Student: The target is a glyoxalase-like domain-containing protein from Actinomycetes: MTDRLEAVHRSRLFGIFIDTPVAQAGSAASFWSAALGVPARPVAGEEQFTALDGAVPGLTVDVQAVDDAPRYHVDIETDDVPAEVARLTALGAEPVSRWLDCHTLRAPGGHLLCVVPVHSDQETFERLARTWP

The starting nanobody, numbered sequentially along its chain, is: QVQLQESGGGLVQAGGSLRLSCTASGRTDSIYAIGWFRQAPGKDREFVAAISWRGDITDNAGSVKGRFTISRDNAKNTVYLQMNSLKPEDTAVYYCAAFLRPSMPVTERNAYWGQGTQVTVSS

Predicted structure:
Amino acid sequence: MTDRLEAVHRSRLFGIFIDTPVAQAGSAASFWSAALGVPARPVAGEEQFTALDGAVPGLTVDVQAVDDAPRYHVDIETDDVPAEVARLTALGAEPVSRWLDCHTLRAPGGHLLCVVPVHSDQETFERLARTWP
Amino acid sequence: QVQLQESGGGLVQAGGSLRLSCTASGRTDSIYAIGWFRQAPGKDREFVAAISWRGDITDNAGSVKGRFTISRDNAKNTVYLQMNSLKPEDTAVYYCAAFLRPSMPVTERNAYWGQGTQVTVSS
Repeated sequence: MTDRLEAVHRSRLFGIFIDTPVAQAGSAASFWSAALGVPARPVAGEEQFTALDGAVPGLTVDVQAVDDAPRYHVDIETDDVPAEVARLTALGAEPVSRWLDCHTLRAPGGHLLCVVPVHSDQETFERLARTWP
Repeated sequence: QVQLQESGGGLVQAGGSLRLSCTASGRTDSIYAIGWFRQAPGKDREFVAAISWRGDITDNAGSVKGRFTISRDNAKNTVYLQMNSLKPEDTAVYYCAAFLRPSMPVTERNAYWGQGTQVTVSS
């Protein structure tokens, strides 16, 4: 397969993550649940995540327990990770790290974002994704 | 819930080879990736290698690059770590870990862990 720089691909904002040090993750989940008026649900089998179900329709909003400083980050999911990383880099994002095909970039302004393969169900992705170019 | 079972550890002379196996059971449909980590006595657990659950993308730590190969047998829900040219520094308990989503940061809280298998490389 040769150069695919002209290939069509799709992406969408998958989720917003409230990254919270482990010691405060429980109280943060309670706070955000009350603040947004939605249940906080521990994610079975992924206990670092507490889902804020229904906070924004179609969008994952989780409190994530982390081992470092508190922050917010977003995930963009896509059906073509190399193409989406290239598109965002051309817009000014800077590569930070990579884990398999999960890429962490830094947006202009300094905030982190992750580009990931499609994780939501296919119907949701198809309905909400934008097509590039 | 995902359960992982490691096998294949043992004692081997420096320069030798071992193949570790990690078999997944339970809700394996939700696995994004399987990784191998190791922990030597008195040291922190460190990343060794990982493979996407679909088997087409891999990462290796620099210390094992060119010596260890990770692979997957889809029919058996099993991930292998082929370890060649073993050195005494590779002596550790080796753990496999299952990651359920493509997310960052990668930490031990992001994974289901096996019980570990001992690898001992003699001089």

Tutor: All structures and changes in binding here are predictions, not measurements.

Student: What does D59Y+R101I do? Binder D59 forms a salt bridge with target R98 and contacts target L100. Binder R101 pairs with target E46 and D62 and lies against F49.

Tutor: It is expected to hurt greatly, and no reliable bound arrangement emerges. Removing both charges probably costs the salt bridges, though the two effects cannot be separated.

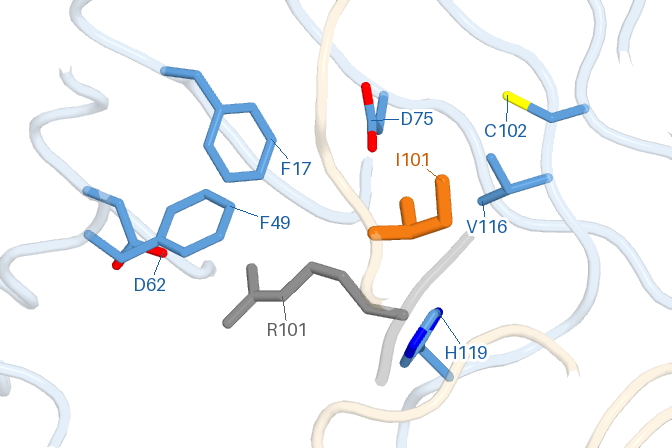
R101I near target F49 and D62, with the old side chain gray, the new one orange and target residues blue. Here and below, any dashes link polar atoms that lie close in one sampled model; the text counts only contacts that most of the models share.

Student: And A50Y+R101Y? Binder A50 sits against target W99 and L100.

Tutor: This is predicted to be strongly deleterious, with no dependable placement of the nanobody. Tyrosine cannot replace arginine's charge, and it may crowd position 50.

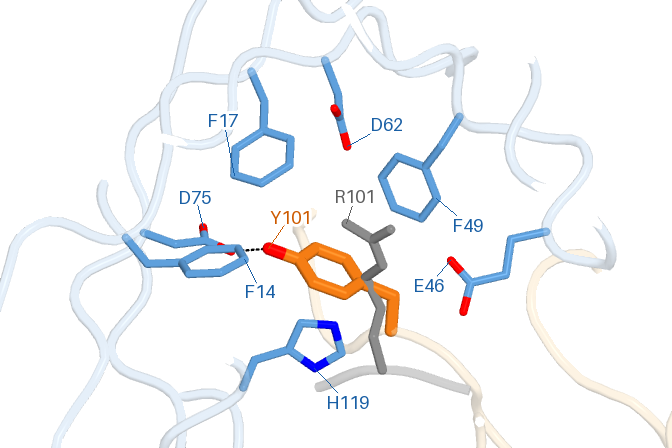
R101Y among target E46, F49 and D62.

Student: What about R101N+P105M+V106M? Binder P105 grazes target Q64, V66 and R71, while binder V106 rests on target W99.

Tutor: The design is predicted to bind more weakly. All three new side chains only skim the target, so the lost salt bridges and tryptophan packing are plausible causes.

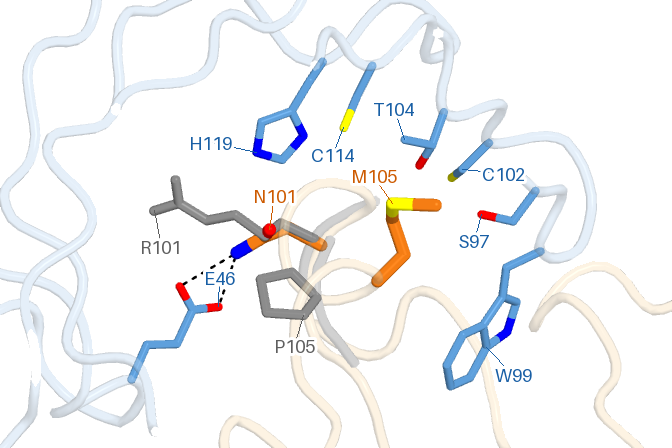
R101N and P105M with target E46, W99, T104 and C114.

Student: How does I51D+L100I+P105A fare? Binder L100 lies against target G45 and E46, while binder I51 and P105 make only glancing contacts.

Tutor: It is predicted to be neutral, so the starting design stays. Binder I100 still meets target E46, D51 remains peripheral, and A105 has no lasting contact. A conservative swap and two marginal ones apparently disturb little.

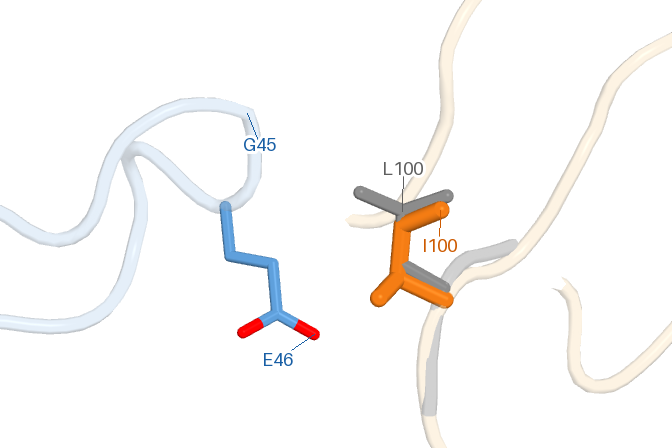
L100I beside target G45 and E46.

Student: What of F99Y+P102L+Y112N? Binder F99 contacts target W99, P102 meets target C102, V116 and P117, and Y112 hydrogen-bonds to target G45's backbone.

Tutor: The modelled interface improves, making this the best design so far. Y99 keeps the tryptophan contact and N112 the hydrogen bond. L102 lies against target D101 and P117, its backbone bonding to target H119. Binder Y32 shifts toward target V118 and H119, although binder R101 loses its salt bridge to target E46. Replacing proline may let the loop settle better, but no mutation is isolated.

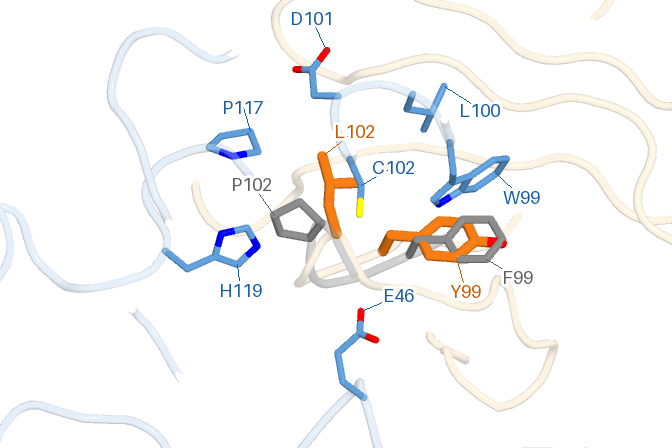
P102L and F99Y with target W99, D101, P117 and H119.

Student: Building on that, what does L102Q+S103Y do? Binder L102 has those new contacts, and S103 touches target F49.

Tutor: It is predicted to destabilize the complex severely. Q102 hydrogen-bonds to target P117's backbone and Y103 to target E46, but binder Y32 leaves target V118 and H119, and binder N112 loses its bond. The new side chains may displace the loop.

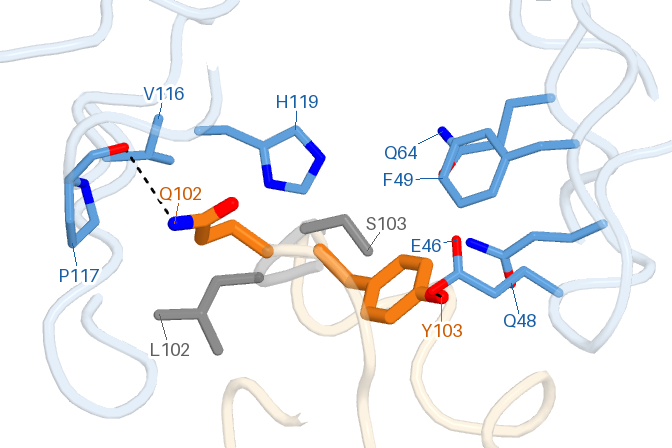
L102Q and S103Y with target E46, F49 and P117.

Student: And L102D+N110E+N112G? Binder L102 meets target D101 and P117, N110 brushes target G45, E46 and Q48, and N112 bonds to target G45.

Tutor: Much weaker binding is predicted, without a trustworthy pose. The added carboxylates may be repelled by target D101 and E46.

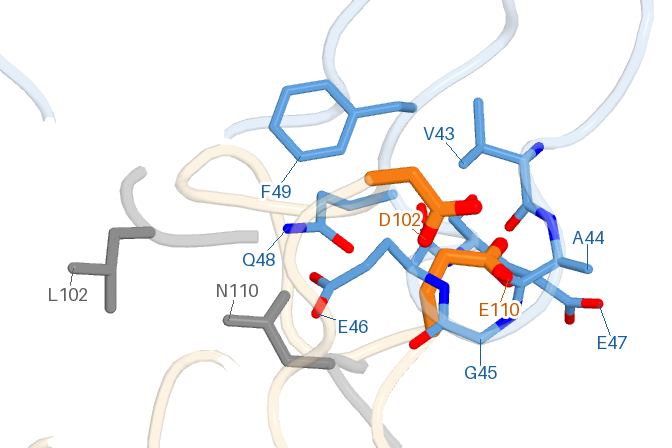
L102D and N110E, laid onto the earlier design's pose, with target G45, E46 and Q48.

Student: What about P105K+A111G? Binder P105 lightly touches target Q64, V66 and R71, and A111 grazes target G45.

Tutor: This is expected to help, and it becomes the best design so far. K105 forms salt bridges with target D67 and D68, G111 stays marginal, and binder S103's backbone gains a hydrogen bond to target W99. Lysine reaching the acidic loop is the likeliest reason, though glycine's flexibility may contribute.

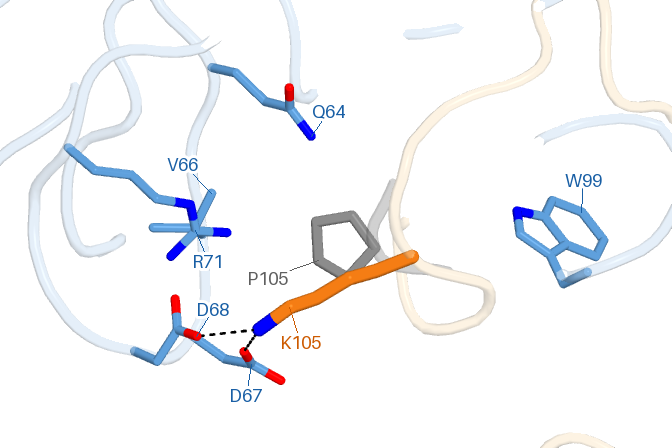
P105K near target D67, D68 and R71.

Student: From there, how does A50S+M104E do? Binder A50 touches target L100, and M104 nestles among target H73, T104, L112 and C114.

Tutor: The modelled interface deteriorates. S50 keeps its contact. E104 pairs with target R71 and hydrogen-bonds to H73, but also approaches target D19. Repulsion and burying a charge probably outweigh the new bonds.

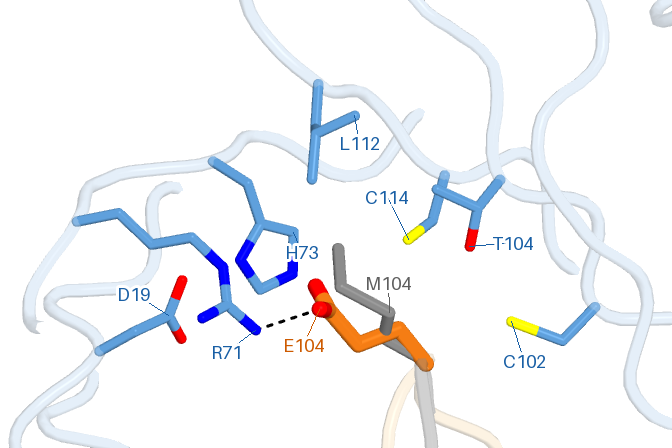
M104E among target D19, R71, H73 and L112.

Student: And Y32F+A50V+D59E? Binder Y32 bonds to target V118's backbone and leans on H119. Binder A50 and D59 flank target L100, with D59 pairing with target R98.

Tutor: Together they are predicted to be deleterious. E59 keeps the salt bridge, and both it and V50 reach target W99. However, F32 lacks the hydrogen bond, and binder S103 loses target F49 and W99. The missing hydroxyl or the added bulk could be responsible.

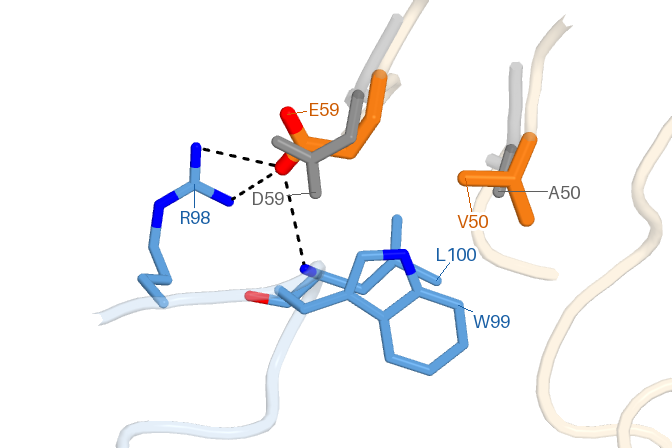
D59E and A50V with target R98, W99 and L100.

Student: What does Y32I+A98P do? It replaces the same tyrosine, plus binder A98, which skims target E46.

Tutor: It is expected to hurt. I32 still touches target H119 but cannot replace the hydroxyl's bond, and binder R101 and N112 lose interactions with target E46 and G45, respectively. Proline may also distort the base of CDR3.

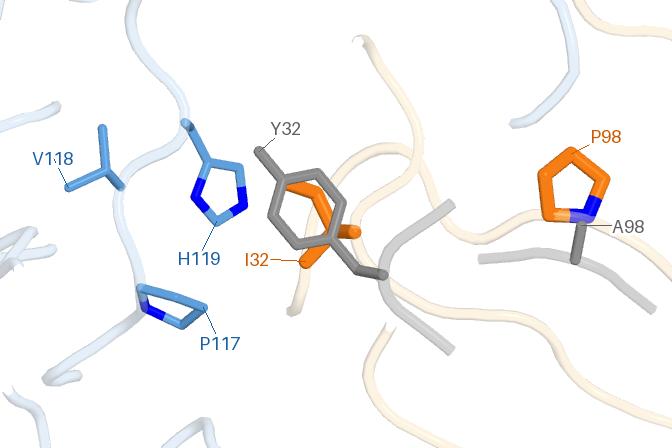
Y32I and A98P with target P117, V118 and H119.

Student: How about Y32N+L102H+R109F? Binder Y32 and L102 both engage target H119, with L102 now against target W99 and P117. Binder R109 brushes target Q48.

Tutor: This design is predicted to bind far more weakly. N32 hardly reaches the target, H102 meets target V116 and P117 without the backbone bond, and F109 finds target E46. Binder R101 and S103 also lose packing, suggesting a disturbance along the loop.

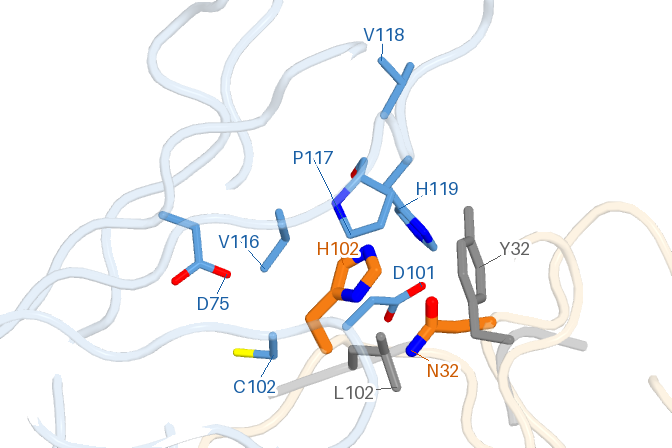
L102H and Y32N with target D101, V116, P117 and H119.

Student: And S52V+L102P+R109L? This restores proline where leucine contacts target W99 and P117. Binder S52 and R109 graze target L100 and Q48, respectively.

Tutor: It is predicted to destabilize the complex. V52 and L109 gain packing, and P102 lies against target V116, P117 and H119. But the backbone bond to target H119 disappears, as does binder Y32's bond to target V118, which may outweigh those gains.

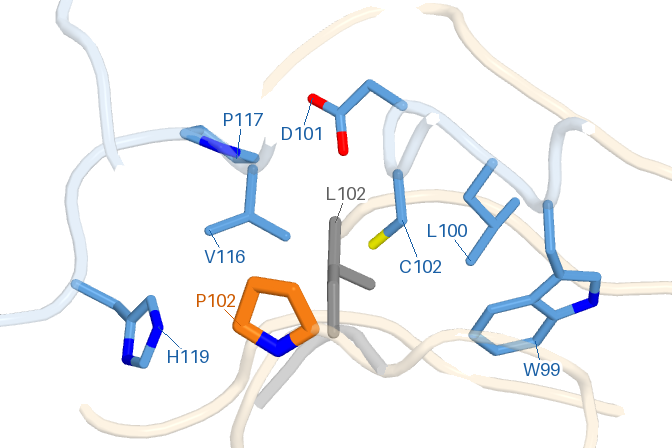
L102P among target W99, V116, P117 and H119.

Student: What of T107P+N110P+G111P? Binder T107 skims target D67, while N110 and G111 lightly touch the target loop around G45.

Tutor: Weaker binding is expected. P111 settles against target G45 and E46, but P107 stays marginal, P110 makes no lasting contact, and binder S103 loses its bond to target W99. Three prolines may restrict CDR3 too much.

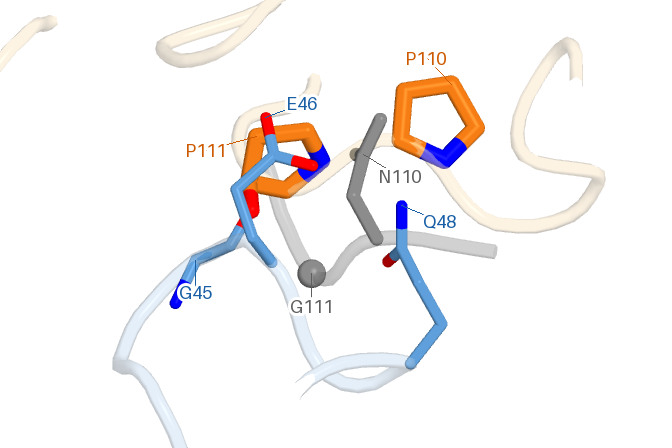
G111P and N110P beside target G45, E46 and Q48.

Student: What happens with L102H+G111H? Binder L102 engages target W99, P117 and H119, and G111 grazes target G45.

Tutor: The pair is predicted to be deleterious. H111 adds little, while H102 contacts target V116, P117 and H119 but gives up W99 and the backbone bond. Binder Y32 again loses its bond to target V118. Gains elsewhere apparently fail to compensate.

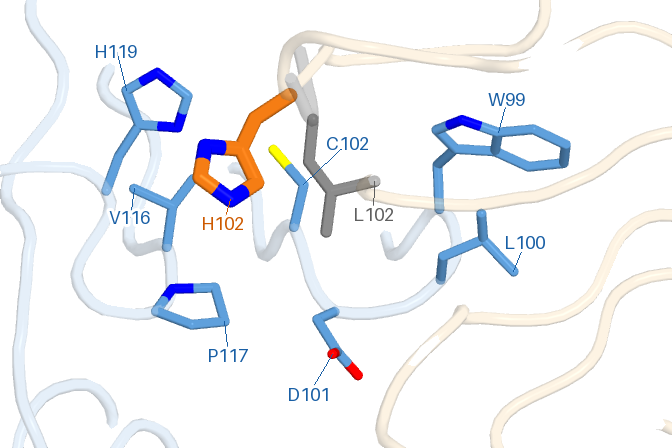
L102H with target W99, V116, P117 and H119.

Student: And D59I+S103M+N112R? Binder D59 bonds to target R98 and L100, S103 meets target F49 and W99, and N112 bonds to target G45.

Tutor: The modelled interface deteriorates sharply. I59 rests on target W99 and L100, M103 on target F49, and R112 on target G45, but their predecessors' salt bridge and hydrogen bonds vanish. Packing seems a poor substitute for those polar links.

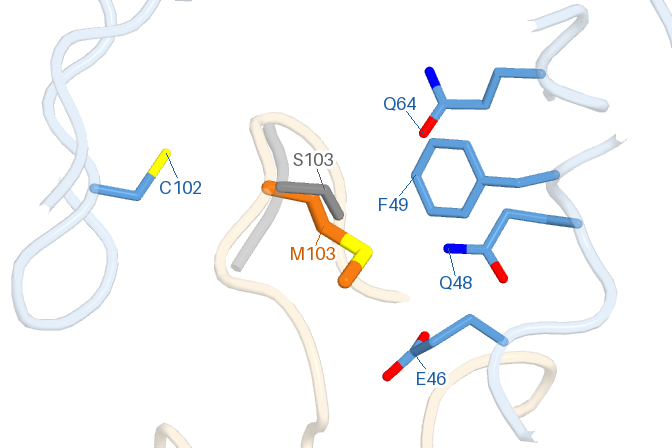
S103M near target E46, Q48 and F49.

Student: How does T58D+A98V+L102H fare? Binder T58 brushes target R98 and L100, A98 skims target E46, and L102 lies against target W99 and P117.

Tutor: It is expected to hurt badly. D58 reaches target W99, V98 stays marginal, and H102 meets target V116 and H119. Binder Y32 leaves target V118 and H119, and binder I57 leaves target L100. Histidine may again unsettle its neighbors, though the contacts don't clearly explain so large a drop.

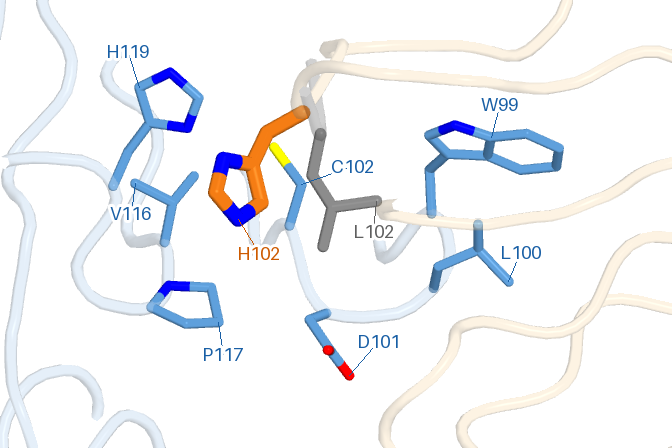
L102H with target W99, L100, V116 and H119.

Student: What about T58L+R101K+L102T? Binder T58 and L102 sit as before, while R101 pairs with target D62 and contacts target E46, F49 and H119.

Tutor: Far weaker binding is predicted, and no credible complex emerges. Lysine keeps the charge but lacks arginine's flat, hydrogen-bonding head. That may matter, although either accompanying mutation could be responsible.

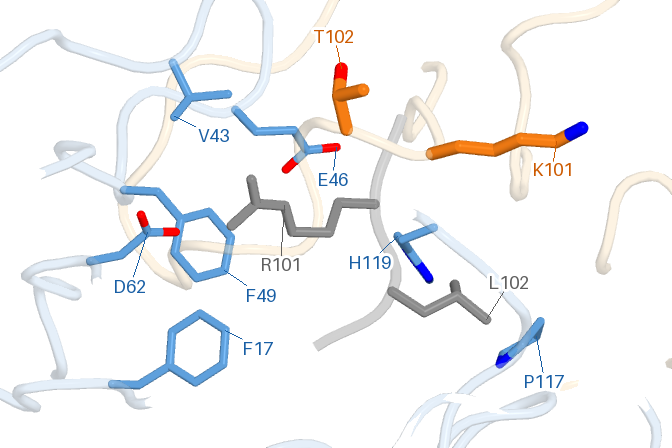
L102T and R101K, laid onto the earlier design's pose, with target E46, F49, D62 and H119.

Student: Which design is best overall?

Tutor: The one carrying F99Y+P102L+P105K+A111G+Y112N, which has a confidently modelled interface and is predicted to bind much more tightly than the start: QVQLQESGGGLVQAGGSLRLSCTASGRTDSIYAIGWFRQAPGKDREFVAAISWRGDITDNAGSVKGRFTISRDNAKNTVYLQMNSLKPEDTAVYYCAAYLRLSMKVTERNGNWGQGTQVTVSS

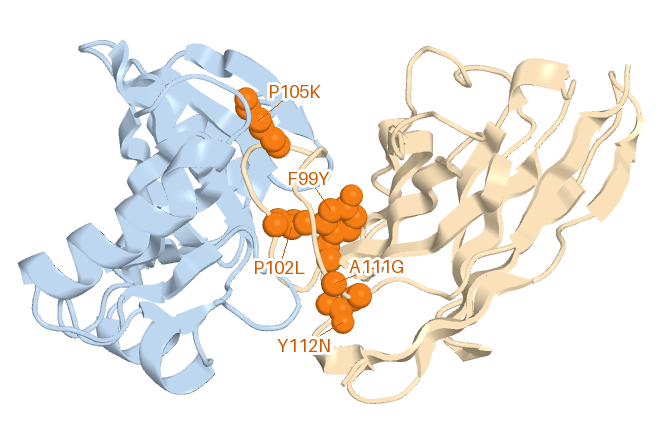
The whole final complex, with the target pale blue, the binder pale orange and side chains that differ from the start as orange spheres.

Student: What does this target want from a binder?

Tutor: Since the mutations come in groups, each preference is an inference. In CDR3, the predictions favor positive side chains facing acids: arginine at 101 for target D62, and lysine at 105 for target D67 and D68. Between them they favor leucine at 102 against target W99 and P117, a small serine at 103 by target F49, and hydrophobic methionine at 104 near target L112 and C114. Binder Y99 and V106 also cover target W99.

The favored polar anchors are binder Y32 for target V118's backbone, binder D59 for target R98, and a hydrogen-bonding residue at 112 for target G45. The predictions discourage placing acids near the target's own, filling CDR3 with prolines, or trading these anchors for extra packing.